Target, a predicted SnoaL-like aldol condensation-catalyzing enzyme from Actinoplanes (possibly one domain of it): MSARDIVLTAVGQLFGDKDPAAADRWASPTYIQHSSLGPDGPAGLRGLVATLPPTFHYEIHRVITDGDEVALHGTYHGFGPVPMVAFDIFRVEDGKLAEHWDALMPQTSGVEVDGVTEVTDLDATEANRKLVVSSVGNELHKVVAEGNFVLTVSSSEDTAFYDLYDVAGGQVTAHWQVARPIPAELPHDNGLF

Starting design, a 63-residue minibinder: MSEEEIEEWVEDLREILKAVREAYKDDPEIAKKYSRIIVKFFIEMAEMYDEKKEEAEEKKEKK

Structure prediction before any mutation:
Amino acid sequence: MSARDIVLTAVGQLFGDKDPAAADRWASPTYIQHSSLGPDGPAGLRGLVATLPPTFHYEIHRVITDGDEVALHGTYHGFGPVPMVAFDIFRVEDGKLAEHWDALMPQTSGVEVDGVTEVTDLDATEANRKLVVSSVGNELHKVVAEGNFVLTVSSSEDTAFYDLYDVAGGQVTAHWQVARPIPAELPHDNGLF
Amino acid sequence: MSEEEIEEWVEDLREILKAVREAYKDDPEIAKKYSRIIVKFFIEMAEMYDEKKEEAEEKKEKK
Repeated sequence: MSARDIVLTAVGQLFGDKDPAAADRWASPTYIQHSSLGPDGPAGLRGLVATLPPTFHYEIHRVITDGDEVALHGTYHGFGPVPMVAFDIFRVEDGKLAEHWDALMPQTSGVEVDGVTEVTDLDATEANRKLVVSSVGNELHKVVAEGNFVLTVSSSEDTAFYDLYDVAGGQVTAHWQVARPIPAELPHDNGLF
Repeated sequence: MSEEEIEEWVEDLREILKAVREAYKDDPEIAKKYSRIIVKFFIEMAEMYDEKKEEAEEKKEKK
């Protein structure tokens, strides 16, 4: 199975079926959690899924695959007080989810996630990656790029930034951002990045 | 947030905290820490949402 297939299958069972046992099926025994919302390891992922209320719904807008890393741009509905736009990044190793990062912020309208959803221009991936990375002024932590899409994870002072760019003809044509405060406390010792 | 939205959120939060206590019943230190972190997160999200809504309304009034 491809990294993309593994992540989409696992997310479907975890967040679609809301099946906590899927954490034991899909998470590596050494699963490394970076999210501010989840404790470490497969037990942490199992516990997170067990907290999802019946009204929870995960709406995926875009999927970006870069080798063993798969990024999801989506909206979490029915978890917490408001809808939350999110980026999730999974690293796949040996057919399992090995590592995960995310950031969420409130979504106040549907237009915030509108735009191109399909990956195109696969041959331009490295050129687009270079273009976007050259423009990042913040401390850069991660890049996930596929064709027209380049996602950067960066920080400045006490803020985490996830920025997804759509690139066409050597120019940025669309941009989606999650910006959130870096929390003082995490449920694990792995850091937010 | 409206008063109705706050009441719905409080009920959702209560149910989430019950689920955390059950999910981590064998590790009460993790249950306690995670509960604190998730409450802080949701308060932060609600505050950010209100700020975002206020900024949008201020822009409409200036037009």

The site on the target included loops around L37–P39, F79–V82 and E185–P187, a helix carrying T51, and strand residues M84 and L104–P106, with T108 and E112 nearby. The binder met it mainly through its second helix, with some contacts from the first. All structures and outcomes here were computed, and none was confirmed by experiment. Each trial changed the incumbent, the best design up to that point, and was compared with it.

Trial 1 made Y24N/F41N. Binder Y24 had grazed target P39, A43, G44 and G47, while F41 had rested against target L37, M84 and L104. The predicted consequence was weaker binding. N24 only brushed P39, N41 hydrogen-bonded to the backbone of target S36 and E185, and the binder shifted. Taking the ring off a hydrophobic patch was a plausible cause, though the two changes were not separated.

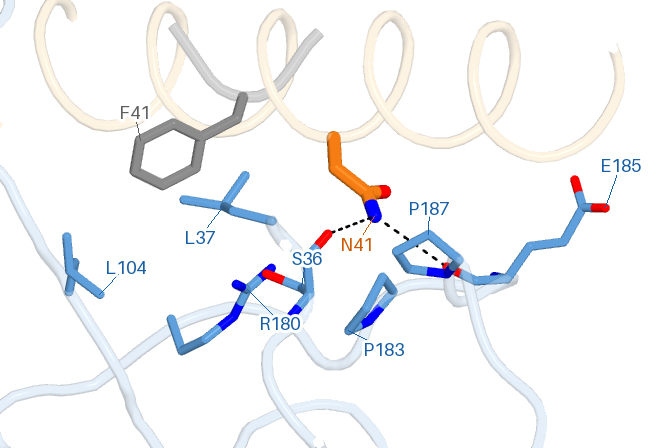
F41N near target S36, L37 and E185, with the old side chain gray, the new one orange and target residues blue. Dashes in these pictures mark polar contacts in a single prediction; the text counts only contacts that most of the models share.

Trial 2 made M1R/F41L. Binder M1 had touched target P81, and F41 the L37/M84/L104 patch. The modelled association deteriorated sharply. R1 found no lasting partner, and L41 lay against target S36 and P183 instead. Leucine is hydrophobic but may have lacked the ring's reach; M1R could also have contributed.

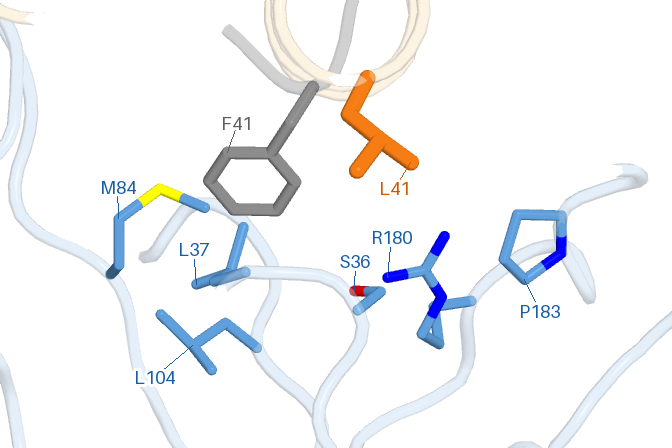
F41L with target S36, L37, M84, L104 and P183.

Trial 3 made I16H/K52Y. Binder I16 had touched target T51 and F79. K52 had met target T108, hydrogen-bonded to the P106 backbone and formed a salt bridge with E112. The complex was predicted to form about as readily. H16 lay against P53 and F79, while Y52 met M105 and T108 and bonded to the A179 backbone. These contacts may have offset the lost salt bridge. The starting design remained the incumbent.

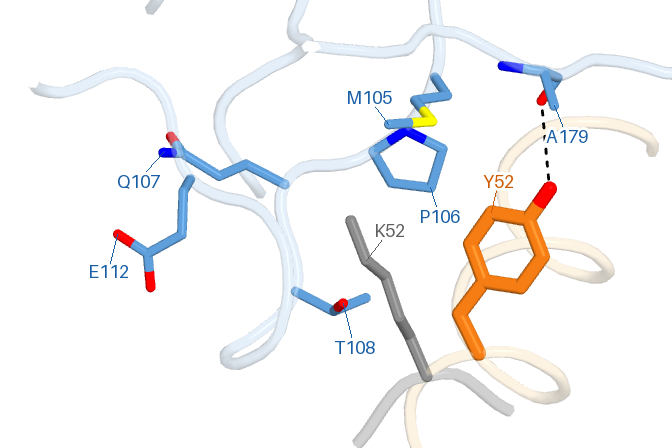
K52Y with target M105, P106, T108, E112 and A179.

Trial 4 made V20I/A56E. Binder V20 had only just reached target T51, and A56 had no steady partner. The predicted effect was enhanced binding. The larger I20 settled against T51, and E56 hydrogen-bonded to target T108, although it sat near the like charge of E112. Either the closer fit or the new bond could explain the gain. Both changes were carried forward.

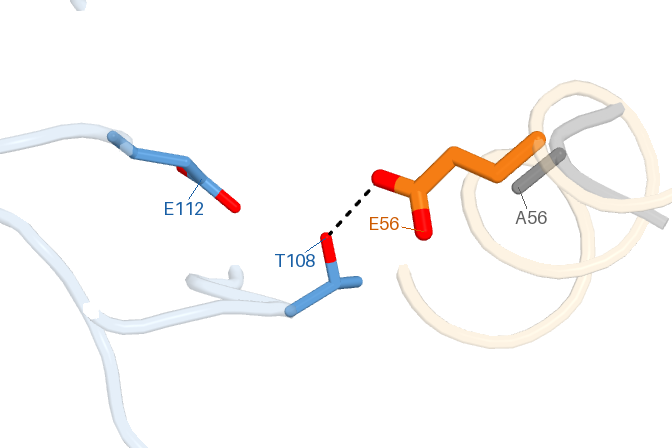
A56E beside target T108 and E112.

Trial 5 made Y34L. Binder Y34 had lain along target L37, G38 and P39 and hydrogen-bonded to the L37 backbone. The modelled association improved. L34 gave up that bond and touched target P39 and P187, reaching two separate loops. A compact aliphatic side chain probably fitted between the nonpolar proline rings better than tyrosine. This design became the incumbent.

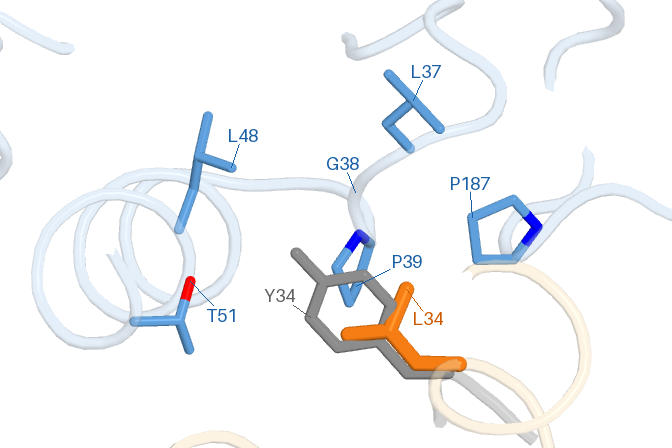
Y34L with target L37, G38, P39 and P187.

Trial 6 made D12M, at a first-helix residue that had skimmed target T55. The complex was predicted to form less readily. M12 reached target P53 and G80, but binder I38, F41 and A46 lost their respective contacts with target L37, M84 and P81. The longer side chain may have disturbed the seating of the second helix. It was not kept.

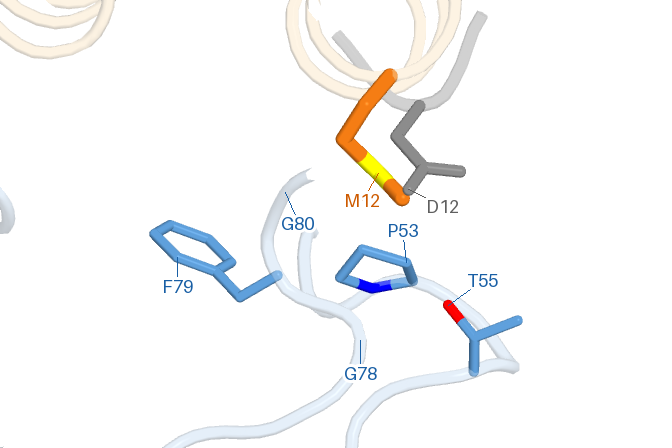
D12M with target P53, T55 and G80.

Trial 7 made F41D, removing the ring that covered target L37, M84 and L104. Impaired binding was the predicted result. D41 formed a salt bridge with target R180 but left the patch. With no other change involved, this suggested that an ion pair could not replace the ring's hydrophobic contact, in line with the N41 and L41 designs.

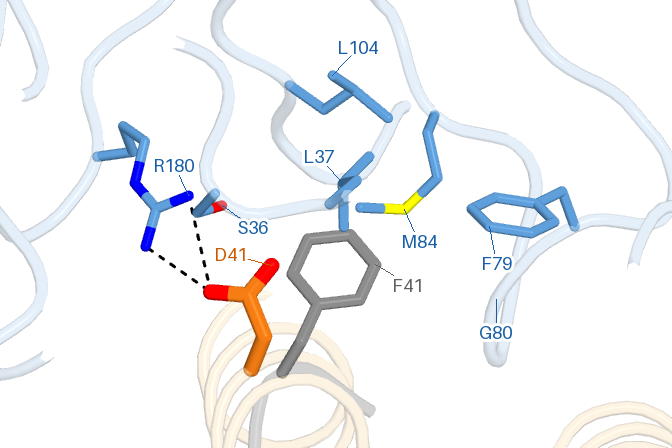
F41D with target L37, M84, L104 and R180.

Trial 8 made I37A/K62P. Binder I37 had nestled against target E185, L186 and P187, while K62 had no regular contact. The modelled association became much worse. A37 retained only P187, and P62 stayed clear of the target. Lost packing at 37 was a likely cause, but proline can also disrupt a helix, and this pair could not distinguish the two.

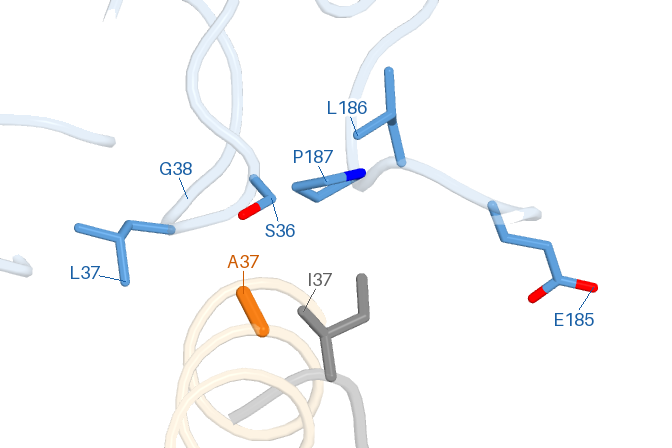
I37A against target E185, L186 and P187.

Trial 9 made I37R, at the same binder residue facing target E185–P187. The complex was expected to form less readily. R37 touched target L37 and P187 but made no salt bridge with E185. A long, charged side chain apparently fitted this loop less well than branched isoleucine.

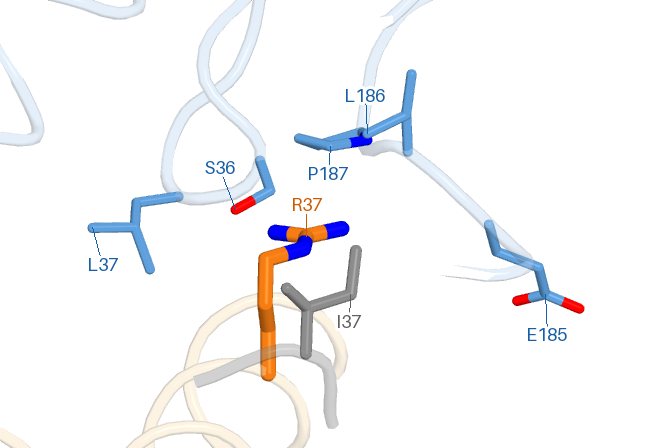
I37R with target L37 and E185–P187.

Trial 10 made I16R. In the incumbent, binder I16 touched target P53. No net effect on binding was predicted. R16 lay against target F79 and hydrogen-bonded to its backbone. Together with the H16 design, this suggested a position that accepted polar side chains able to find replacement contacts. The incumbent stayed.

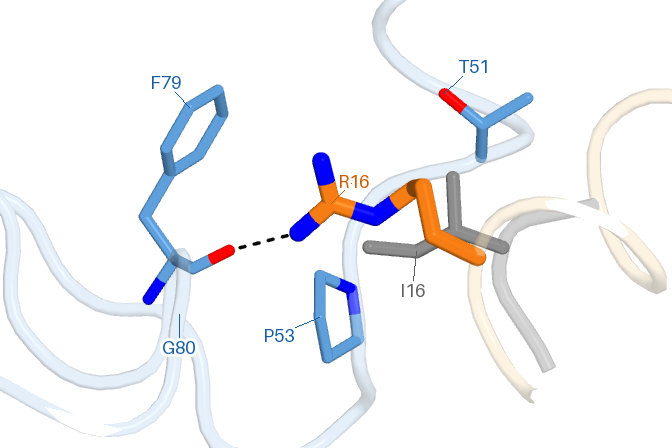
I16R with target P53 and F79.

Trial 11 made I37A alone, shortening the side chain that met target E185, L186 and P187. The modelled association deteriorated greatly. A37 again kept only P187, and binder K33 lost its hold on E185 and the L186 backbone, although binder K40 gained a salt bridge to E185. I37A was thus enough for a large loss without K62P, probably because a methyl group could not fill the space against the loop.

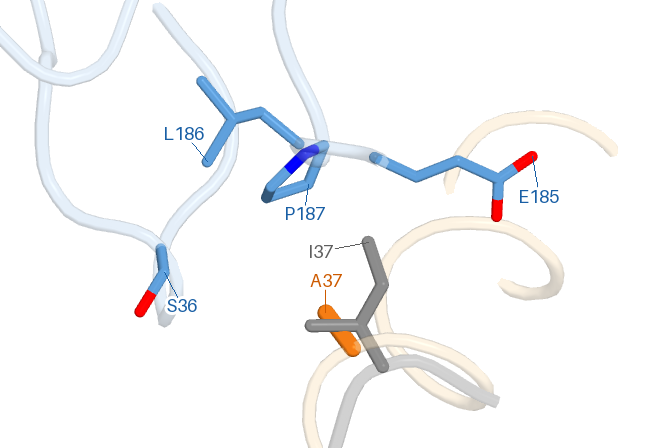
I37A beside the target loop E185–P187.

Trial 12 made Y49V/K52D. Binder Y49 had spanned target V82, P106 and T108, and K52 had engaged P106, T108 and E112. The complex was predicted to form far less readily. V49 no longer reached T108. D52 hydrogen-bonded to T108 but lacked the P106 bond and the salt bridge. The smaller side chain at 49 and the reversed charge near E112 could each have mattered.

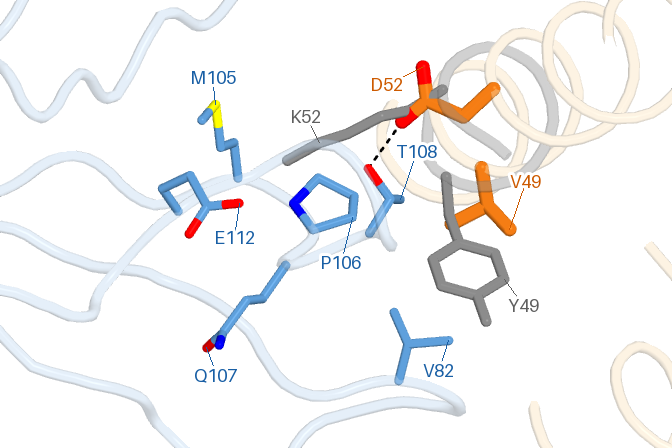
Y49V/K52D with target V82, P106, T108 and E112.

Trial 13 made Y24P/Y49H. Binder Y24 by then touched target P39 and G47 and bonded to the G44 backbone, while Y49 covered V82, P106 and T108. The prediction was for poorer binding. P24 lost its hold on the target, and H49 kept V82 and P106 but missed T108. Reduced contact at either position, or proline straining the first helix, might have been responsible.

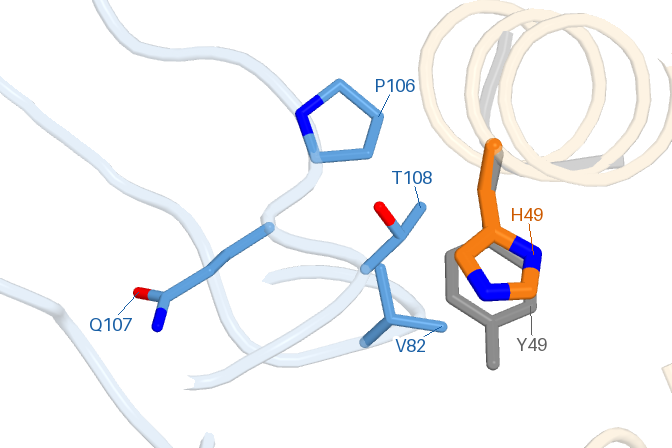
Y49H with target V82, P106 and T108.

Trial 14 made K52M/K53Y. Both binder lysines had touched target T108, and K52 had also bonded to P106 and E112. The modelled association held, and the incumbent stayed. M52 lay against P106 and T108, while Y53 only brushed T108. As with Y52, nonpolar contact seemed able to stand in for the salt bridge.

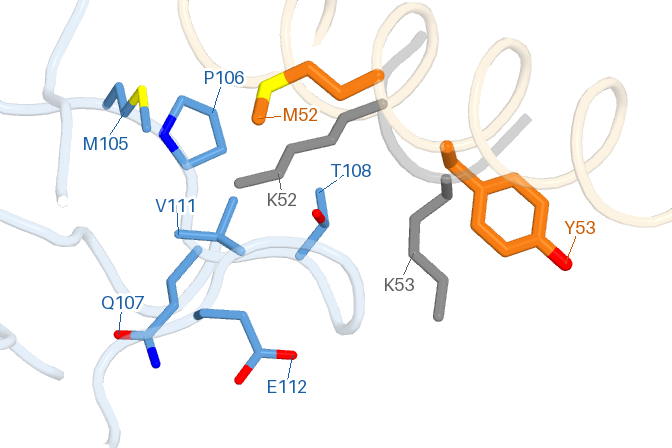
K52M/K53Y with target P106, T108 and E112.

Trial 15 made W9A/R36I. Binder W9 had touched target P81, and R36 had formed a salt bridge with target E185. The complex was predicted to form about as readily. A9 still reached P81, binder M1 picked up P81 and V82, and I36 had no stable partner. Neither the large ring nor the salt bridge appeared essential, though M1 may have compensated. The pair was not adopted.

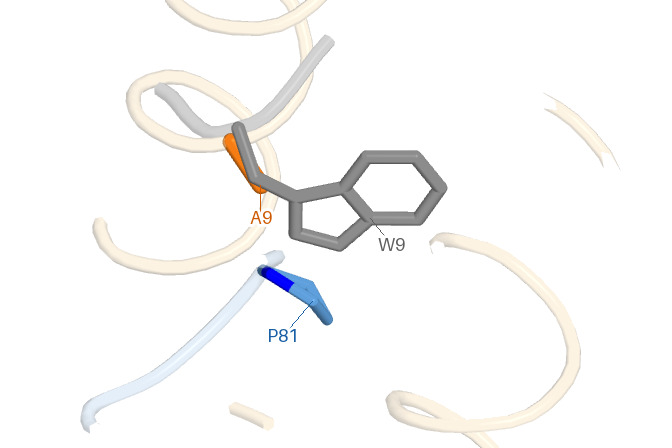
W9A beside target P81.

Trial 16 made F42E/Y49L. Binder F42 had covered target G80 and P81, and Y49 had met V82, P106 and T108. The computed effect on binding was a loss. E42 hydrogen-bonded to the G80 backbone but left P81. L49, like V49 and H49, missed T108, as did binder K53. Losing either aromatic ring could have accounted for the result.

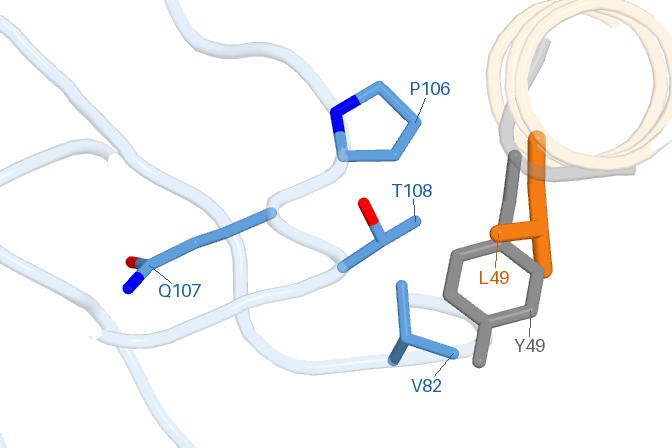
Y49L with target V82, P106 and T108.

Trial 17 made E8A, at a first-helix residue with no persistent target contact. The modelled association stayed about the same. A8 made no such contact either, as expected for a position outside the interface, and the incumbent was retained.

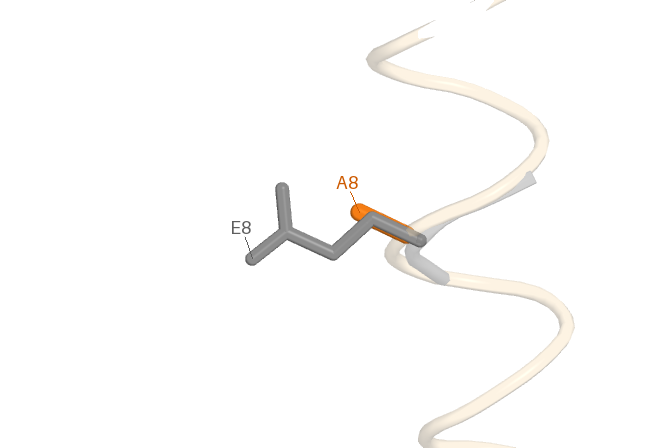
E8A, with no target residue close enough to be drawn.

The best design was the one from trial 5, carrying V20I/Y34L/A56E. It was predicted to bind far better than the start, with a confidently modelled interface, although I20 was no longer among its firm contacts.

Final design: MSEEEIEEWVEDLREILKAIREAYKDDPEIAKKLSRIIVKFFIEMAEMYDEKKEEEEEKKEKK

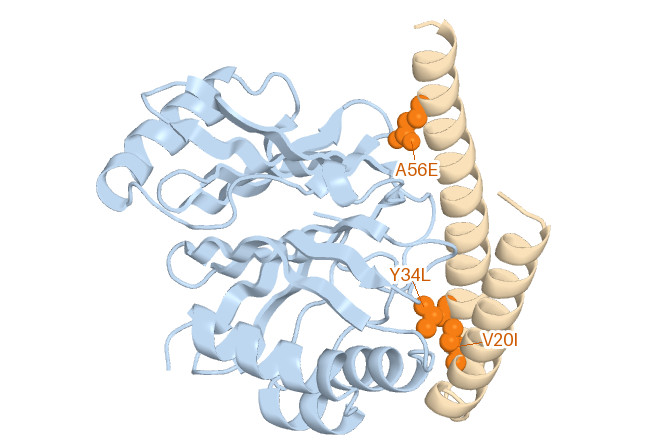
The final complex, with the target pale blue, the binder pale orange and side chains that differ from the start as orange spheres.

The predictions favored a binder whose second helix laid well-fitted hydrophobic side chains across the target. Single changes gave the clearest support to isoleucine at binder position 37 against target E185–P187, phenylalanine at 41 over L37, M84 and L104, and leucine at 34 between P39 and P187. Paired changes also argued for keeping binder F42 on target G80 and P81, Y49 reaching from V82 to T108, and Y24 near P39 and G47. The binder's I20 and E56 helped as a pair. Binder positions 8, 9, 16, 36 and 53 appeared tolerant, and 52 accepted methionine or tyrosine in the combinations tried.

The predictions disfavored shrinking or charging binder position 37, trading the ring at 41 for a salt bridge, and placing methionine at 12. Aspartate at 52 and proline at 24 were suspect but never tested alone. Where a well-seated hydrophobic side chain was lost, a new hydrogen bond or ion pair generally did not make up for it.